Exposed aromatic rings, acidic side chains and stretches of polar backbone sit close together at this site on the Bacillota tRNA1(Val) (adenine(37)-N6)-methyltransferase. A binder has to cover the greasy parts while repaying the polar ones for the water they lose. The structures and binding outcomes described here all came from computation, not measurement.

The target sequence: MTNPILKDGERIDQLFSTDVKIIQNKEVFSYSIDSVLLSRFPKIPKKGLIVDLCSGNGAVGLFASTRTEAPITLVELQERLADMAQRSVTLNQLEDQVTVVNDDLKNLLDHTPRSQVDLILCNPPYFKATETSKKNLSEHYLLARHEITTNLEEICQVARHALKSNGRIAMVHRPDRFLDIIDTMRQYNLAPKRIQFIYPKMGREANMLLIEAIKDGSTDGLKILPPLFVHKKNGDYTDEIFEIYFGKKAESES

The starting nanobody: QVQLVESGGGVVQTGDSLMLSCTVSGHIPSSSVTGWFRQTPRKQREFVAAISNSGENTIYGNSVKGRFTVSRDNAKNMVYLRMNSLKPEDTAVYFCAVLTWDLGSDGRYYPLEYWGQGTQVTVSS

Here is the predicted structure of the unmutated complex.
């Protein structure tokens, strides 16, 4: 079988629990644990249409693909990341299920039918604080906040147009953006229904947020799910995280 | 820096047992997992087994479940792979690796991997 050619600085990473392999580049783009968490957070429809917005190298959609027969469309603005995603699709022999679109997410309806998507997954672009040398921190923070807010509006607008009524969007983000996410979702008639905060360990502040909303859903009935802790006190992954990353808990062998 | 050195490889016959060792040195985050992987020249690297830092959790690849056992001795900074009922299909270079999630300045966890150089296991028919 022919394997795709890796480019400079690329490596193939894999969750231990699955055969799904993902091309990564530390200097260009690497998925984070929140991509793994997002891919498992919503109930993945077995059939229908699924879209992964801001897909990066495709991690979220590719991790989800093992739990569904549904076609998955990955949408990524950056040609370099979309190329990594496409080569990962080929590496896993998923060309019949997964389609990569290198386009602005605002153009989603050029690639998917209006009001017919069952699930949108979105891990919006993260903002790294590594580029602070040229401006003061206050100006850097304000520019980053504006980009995050504008991106949320674009995501929610496109989700409103693409989702079926009662279709769902699931998103992972930083907890300090919680109110922005809630306000924007409500503005676009996406009713938040499930929220889960993720913590490094007991006694620490949450560092990740998972949220799922329903298009045309009622404004009540929100559930705040039990917290997810990444680590036990002894530093090991909690049983839940170990299962998510490795696919199952340790078993007695005989 | 974290360094991993595999040992215990060699040539054995079908049905034999062999134990691989991985010496882990340097600062290891408490949130790490140590795993065993194997590779043949024409195939991509295959997951074999993994063990949590405390030793409380283990997981095995389907092709080795029931035949291989991963264990660790934290006092010696060693991780072991006991391979029983070896088959010619088990012939490969075996690598140990430490996988962790490194906390970035943006508050997200990114995968960080450390790999050994590998040890050859050859199973004769």
């Amino acid at each position: 079988m022919t394997n795709p050619i890796l480019k400079d600085g690329e490596r193939i990473d894999q969750l231990f629990s699955t055969d799904v392999k993902i091309i990564q580049n530390k200097e260009v783009f690497s998925y984070s644990i929140d991509s793994v968490l997002l891919s498992r957070f919503p109930k993945i429809p077995k059939k229908g249409l699924i879209v992964d917005l801001c897909s990066g190298n495709g991690a979220v959609g590719l991790f989800a693909s093992t739990r569904t027969e549904a076609p998955i469309t990955l949408v990524e603005l950056q040609e370099r990341l979309a190329d990594m995603a496409q080569r990962s699709v080929t590496l896993n022999q998923l060309e019949d299920q997964v389609t990569v679109v290198n386009d602005d997410l605002k153009n989603l309806l050029d690639h998917t039918p209006r009001s017919q998507v069952d699930l949108i997954l979105c891990n919006p672009p993260y903002f790294k604080a590594t580029e602070t040398s040229k401006k003061n921190l206050s100006e850097h923070y304000l520019l980053a906040r504006h980009e995050i807010t504008t991106n949320l509006e674009e995501i929610c607008q496109v989700a409103r147009h693409a989702l079926k009524s009662n279709g769902r969007i699931a998103m992972v983000h930083r907890p300090d953006r919680f109110l922005d996410i809630i306000d924007t979702m409500r503005q676009y008639n996406l009713a938040p229904k499930r929220i889960q905060f993720i913590y490094p360990k007991m006694g620490r502040e949450a560092n990740m947020l998972l949220i799922e909303a329903i298009k045309d859903g009622s404004t009540d009935g929100l559930k705040i799910l039990p917290p997810l802790f990444v680590h036990k006190k002894n530093g090991d992954y909690t049983d839940e995280i170990f299962e998510i990353y490795f696919g199952k808990k340790a078993e007695s062998e005989s | 820096q974290v360094q991993l050195v595999e040992s215990g490889g060699g040539v054995v016959q079908t049905g034999d047992s062999l134990m691989l060792s991985c010496t882990v040195s340097g600062h290891i985050p408490s949130s790490s997992v140590t795993g065993w992987f194997r590779q043949t020249p024409r195939k991509q690297r295959e997951f074999v087994a993994a063990i949590s830092n405390s030793g409380e959790n283990t997981i095995y690849g389907n092709s080795v479940k029931g035949r291989f056992t991963v264990s660790r001795d934290n006092a010696k900074n060693m991780v072991y792979l006991r391979m029983n009922s070896l088959k010619p299909e088990d012939t490969a270079v075996y690598f140990c690796a430490v996988l962790t999630w490194d906390l970035g300045s943006d508050g997200r966890y990114y995968p960080l991997e450390y790999w050994g150089q590998g040890t050859q296991v050859t199973v004769s028919s």

Numbering runs sequentially along each chain, without an antibody scheme. Each trial was compared with the template, meaning the best design up to that point.

The first trial combined N53->R in CDR2 with S105->E and P111->Q in CDR3, and it came out ahead in the prediction. N53 had only grazed target D236, whereas R53 hydrogen-bonded to it through the backbone. Position 105 had no lasting contact either way. P111 had rested on target Y31, while Q111 brushed target R11, L15, Y31 and Y245. The new hydrogen bond may have helped, but no swap was tested alone. All three entered the template.

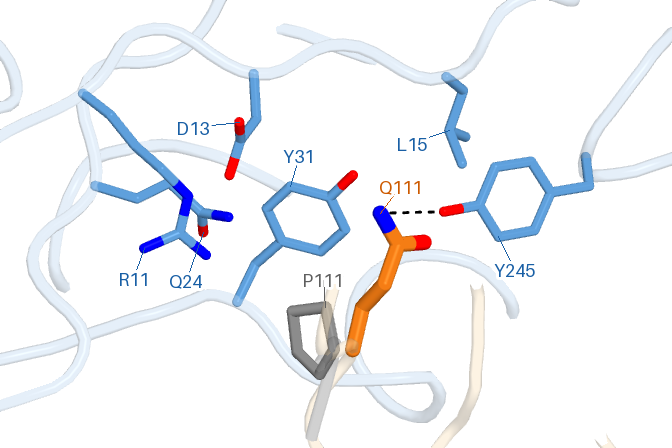
P111->Q near target R11, L15, Y31 and Y245, with the old side chain gray, the new one orange and target residues blue. Throughout, dashed lines are the polar contacts of just the one model drawn; the text counts only contacts that most of the models share.

Next, N57->L in CDR2 with L99->F and E113->Q in CDR3 was predicted to be neutral. L57 lay against target D239 and F242, where asparagine had made only glancing contacts. F99 kept target Y245 and traded F246 for F16. Q113 removed a negative charge beside target D13 and hydrogen-bonded to the backbone of target Q14. Gains and losses could have cancelled, and the template stayed.

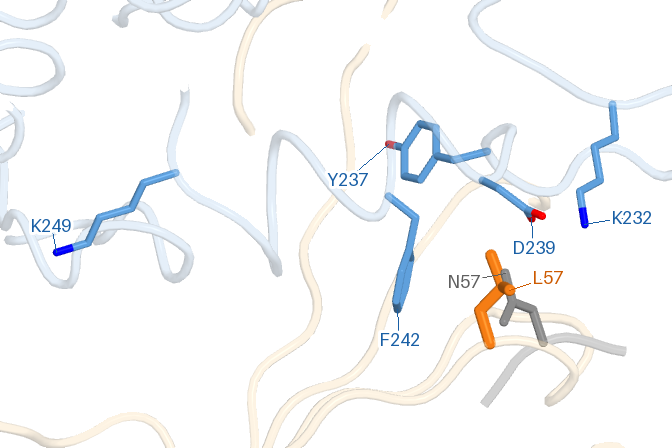
N57->L near target D239, F242 and K249.

L99->M alone left computed binding about level. Leucine had touched target Y245 and F246, and methionine touched Y245 and F16 instead. This aromatic patch seemed to accept either hydrophobic side chain, and leucine was retained.

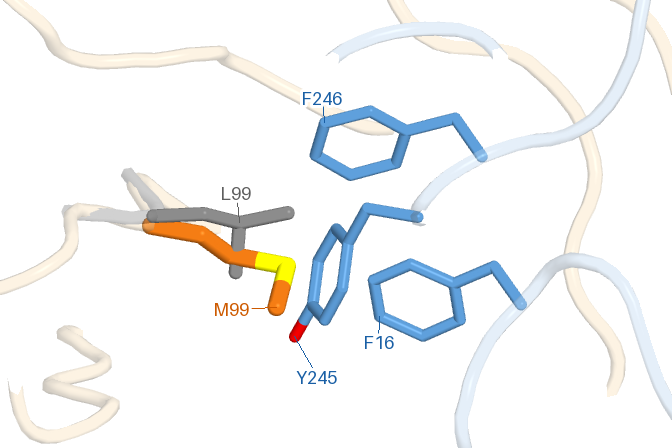
L99->M among target F16, Y245 and F246.

With R108->A in CDR3, computed binding went down sharply. Arginine had formed a salt bridge with target D34, hydrogen-bonded to target N123 and the P124 backbone, and leaned on target S32 and Y126. Alanine could replace none of this, and the backbone pairing of binder Y109 with target I33 also disappeared. Arginine's long reach and charged tip probably anchored this part of the loop.

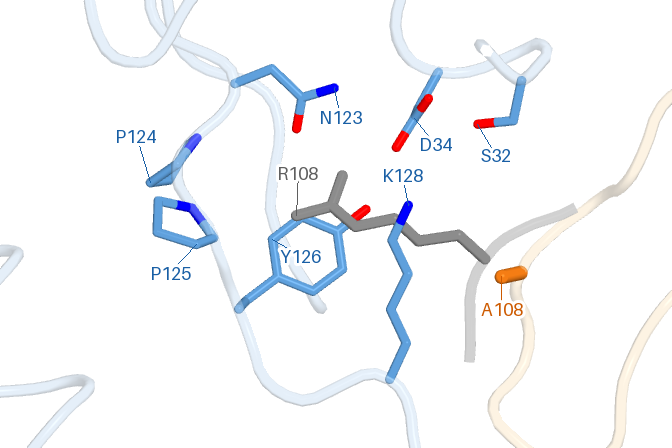
R108->A facing target S32, D34, N123, P124 and Y126.

R108->P also brought a large predicted loss. The complex could not be modelled reliably, so there were no new contacts to read. Proline lacks the same charge and reach that alanine lacked, and it may also have strained the backbone. R108 stayed.

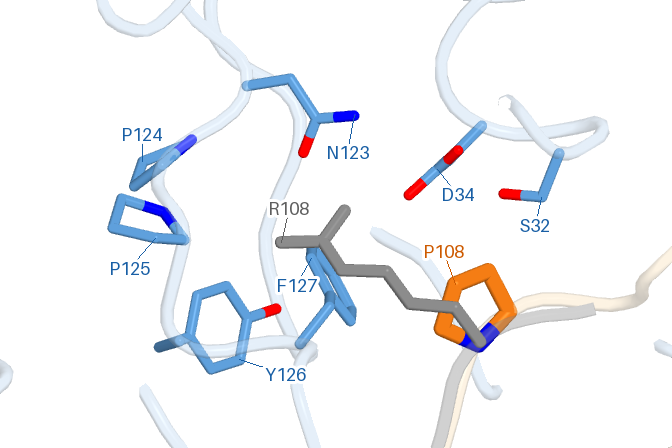
R108->P near target D34, N123, P124 and Y126.

The combination of E56->T in CDR2 with D106->E and G107->F in CDR3 was expected to reduce affinity greatly. E56 had sat near the similarly charged target D236, while D106 and G107 had just skimmed target Y126. No trustworthy binding arrangement emerged. Replacing glycine with a bulky ring could have distorted the turn before binder R108, but the cause could not be isolated, and all three swaps were dropped.

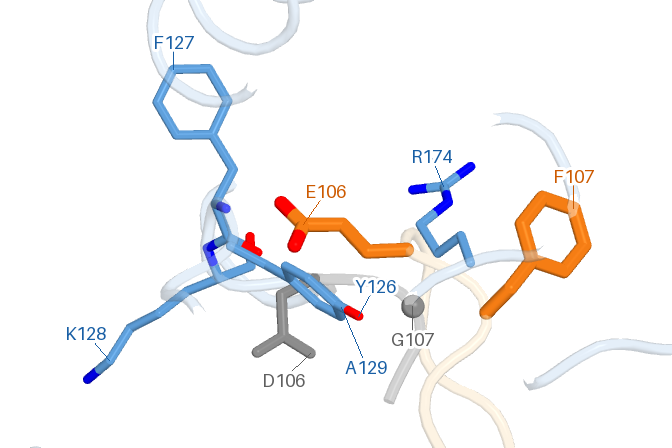
D106->E and G107->F near target Y126, F127 and K128.

L99->S came out behind in the prediction. Serine touched target F16 but lost leucine's contacts with Y245 and F246. The nanobody shifted, and binder W101 lost its backbone hydrogen bond to target Y237. Since methionine had been tolerated, the likely problem was too little hydrophobic bulk against the rings.

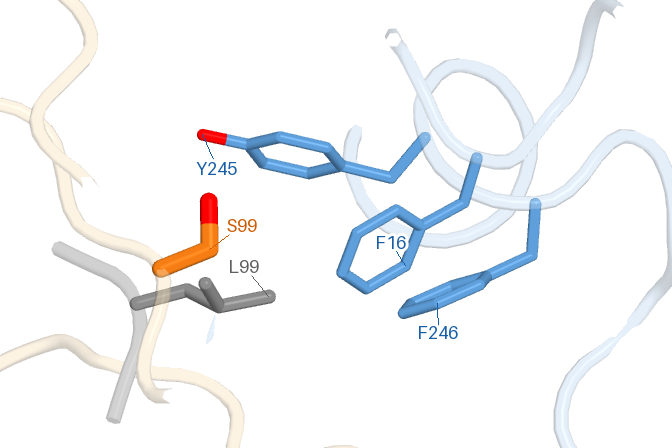
L99->S beside target F16, Y245 and F246.

A50->P in CDR2 gave a predicted gain and joined the template. Both residues lay against target F246, and a salt bridge appeared elsewhere between binder K65 and target E251. Proline may have offered the ring more nonpolar surface or stiffened the start of CDR2, though the contacts alone did not settle this.

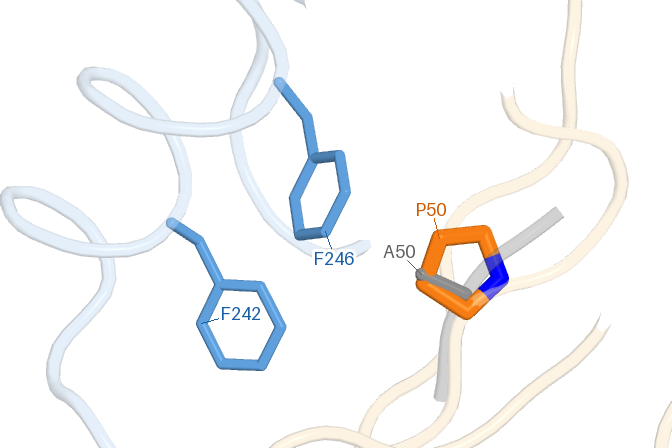
A50->P next to target F242 and F246.

P50->S was predicted to be strongly deleterious, so proline remained. Serine still touched target F246, although the bridge from binder K65 to target E251 was gone. The order of proline, then alanine, then serine suggested a preference for nonpolar surface, with a hydroxyl poorly suited to lying against a phenyl ring.

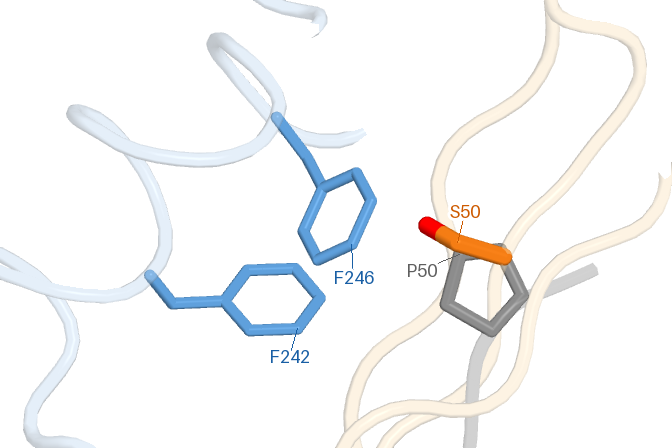
P50->S next to target F242 and F246.

Computed binding fell with Y110->G in CDR3, which was not kept. Tyrosine had covered target S30 and S32, while glycine made no persistent contact, and the binder K65 bridge was again lost. Removing the ring presumably cost contact area and loosened the loop.

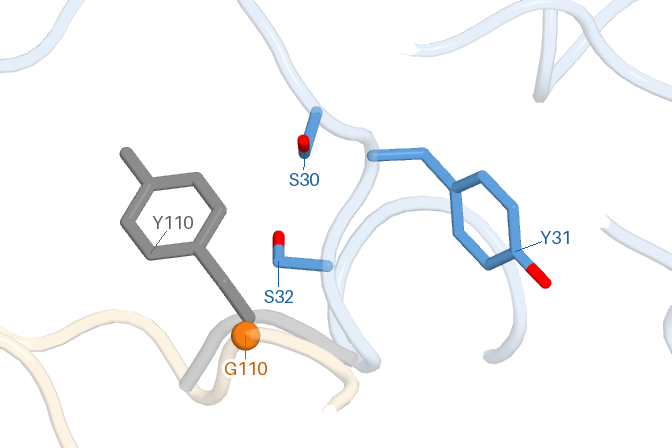
Y110->G over target S30, Y31 and S32.

I59->V in CDR2 made no real difference to predicted affinity, and isoleucine stayed. Valine kept target F242, F246 and K249 but gave up K248 and A250, so covering the rings seemed to matter most. Binder K65 lost its bridge to target E251 here too, which argued against that bridge explaining the earlier outcomes.

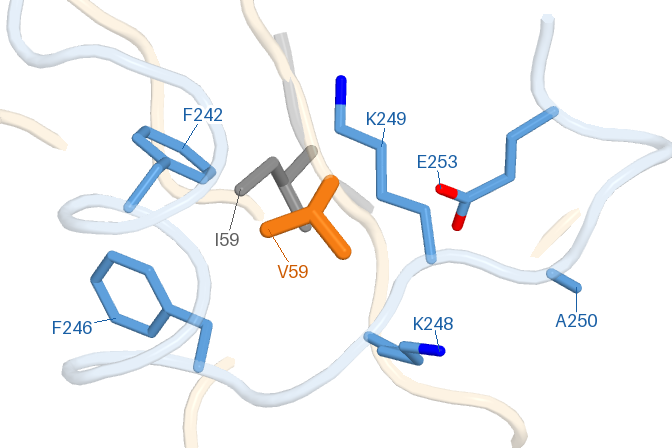
I59->V near target F242, F246, K248 and K249.

Three CDR2 swaps together, S52->K, N57->S and I59->E, came out far behind in the prediction. K52 gained a salt bridge with target D239, but it lost serine's hydrogen bond to target D236 and approached the positive target K232. S57 gave up asparagine's hydrogen bond to K232. E59 kept only target F242 and lost F246, among others. Placing a carboxylate against an aromatic surface was a plausible cost, but any of the three could have contributed. None was kept.

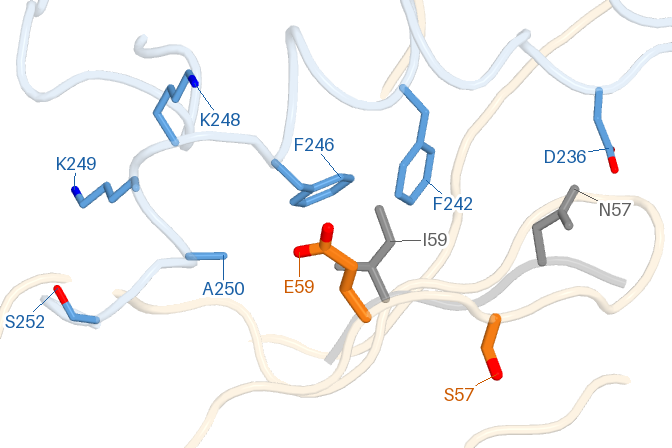
I59->E and N57->S near target F242, F246, K248 and A250.

E113->Q, this time alone, was predicted to be beneficial and became part of the template. Glutamate had held a negative charge near target D13. Glutamine, of almost the same shape, settled against D13 and hydrogen-bonded to the target Q14 backbone, probably exchanging repulsion for a useful bond. Its earlier appearance in a neutral trial may have been masked by the accompanying swaps or the different template.

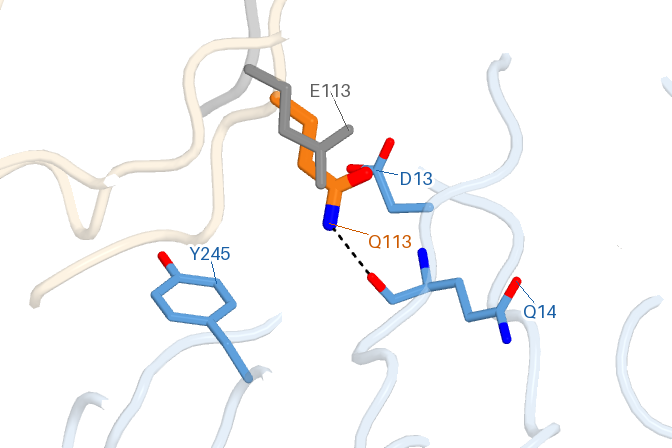
E113->Q beside target D13 and Q14.

Q113->K produced a steep predicted loss and was discarded. Lysine did form a salt bridge with target D13, but the bond to the Q14 backbone vanished. Binder Q111 also lost its backbone pairing with target Y31, and binder L99 lost target Y245. With both charges trailing glutamine, the position appeared to prefer a well-fitted neutral amide.

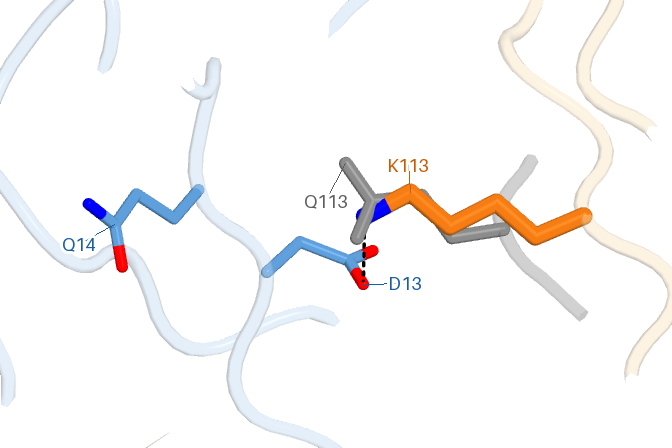
Q113->K beside target D13 and Q14.

L99->F by itself was neutral in the prediction, so leucine stayed. Phenylalanine kept target F246 and exchanged Y245 for F16. Elsewhere, binder R45 gained a backbone hydrogen bond to target Q14, while binder S31 lost its bonds to target G235 and Y237. The larger ring seemed to redistribute contacts without net benefit.

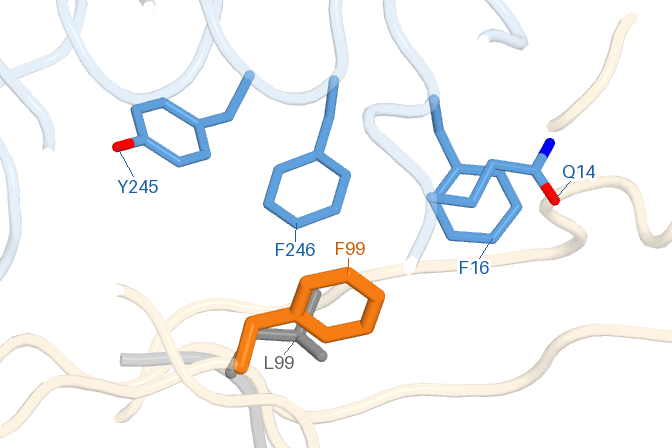
L99->F among target F16, Y245 and F246.

The best design overall carried A50->P, N53->R, S105->E, P111->Q and E113->Q. It came out far ahead of the starting nanobody in the prediction, with a confidently modelled interface.

Its sequence: QVQLVESGGGVVQTGDSLMLSCTVSGHIPSSSVTGWFRQTPRKQREFVAPISRSGENTIYGNSVKGRFTVSRDNAKNMVYLRMNSLKPEDTAVYFCAVLTWDLGEDGRYYQLQYWGQGTQVTVSS

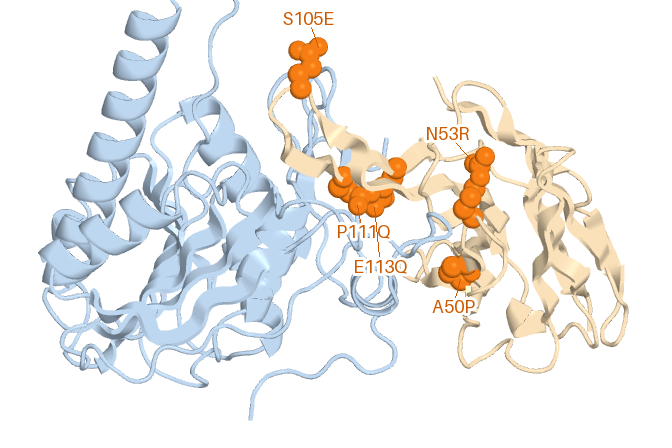
The final complex, with the target pale blue, the binder pale orange and side chains that differ from the start as orange spheres.

The predictions favored a binder that brought arginine at 108 to target D34, N123 and P124, tyrosine at 110 over target S30 and S32, and glutamine at 113 to target D13 and Q14. Target F16, F242, Y245 and F246 called for nonpolar partners: proline at binder position 50, isoleucine or valine at 59, and leucine, methionine or phenylalanine at 99. In the final model, binder W101 lay among target Y31, I33, Y237 and Y245, binder Y109 and Q111 paired with the target backbone, and binder residues 52 to 54 hydrogen-bonded to target D236, although none of these positions was tested alone. The predictions disfavored losing R108 or the ring at 110, putting serine at 50 or 99, and placing either charge at 113, even when a salt bridge formed.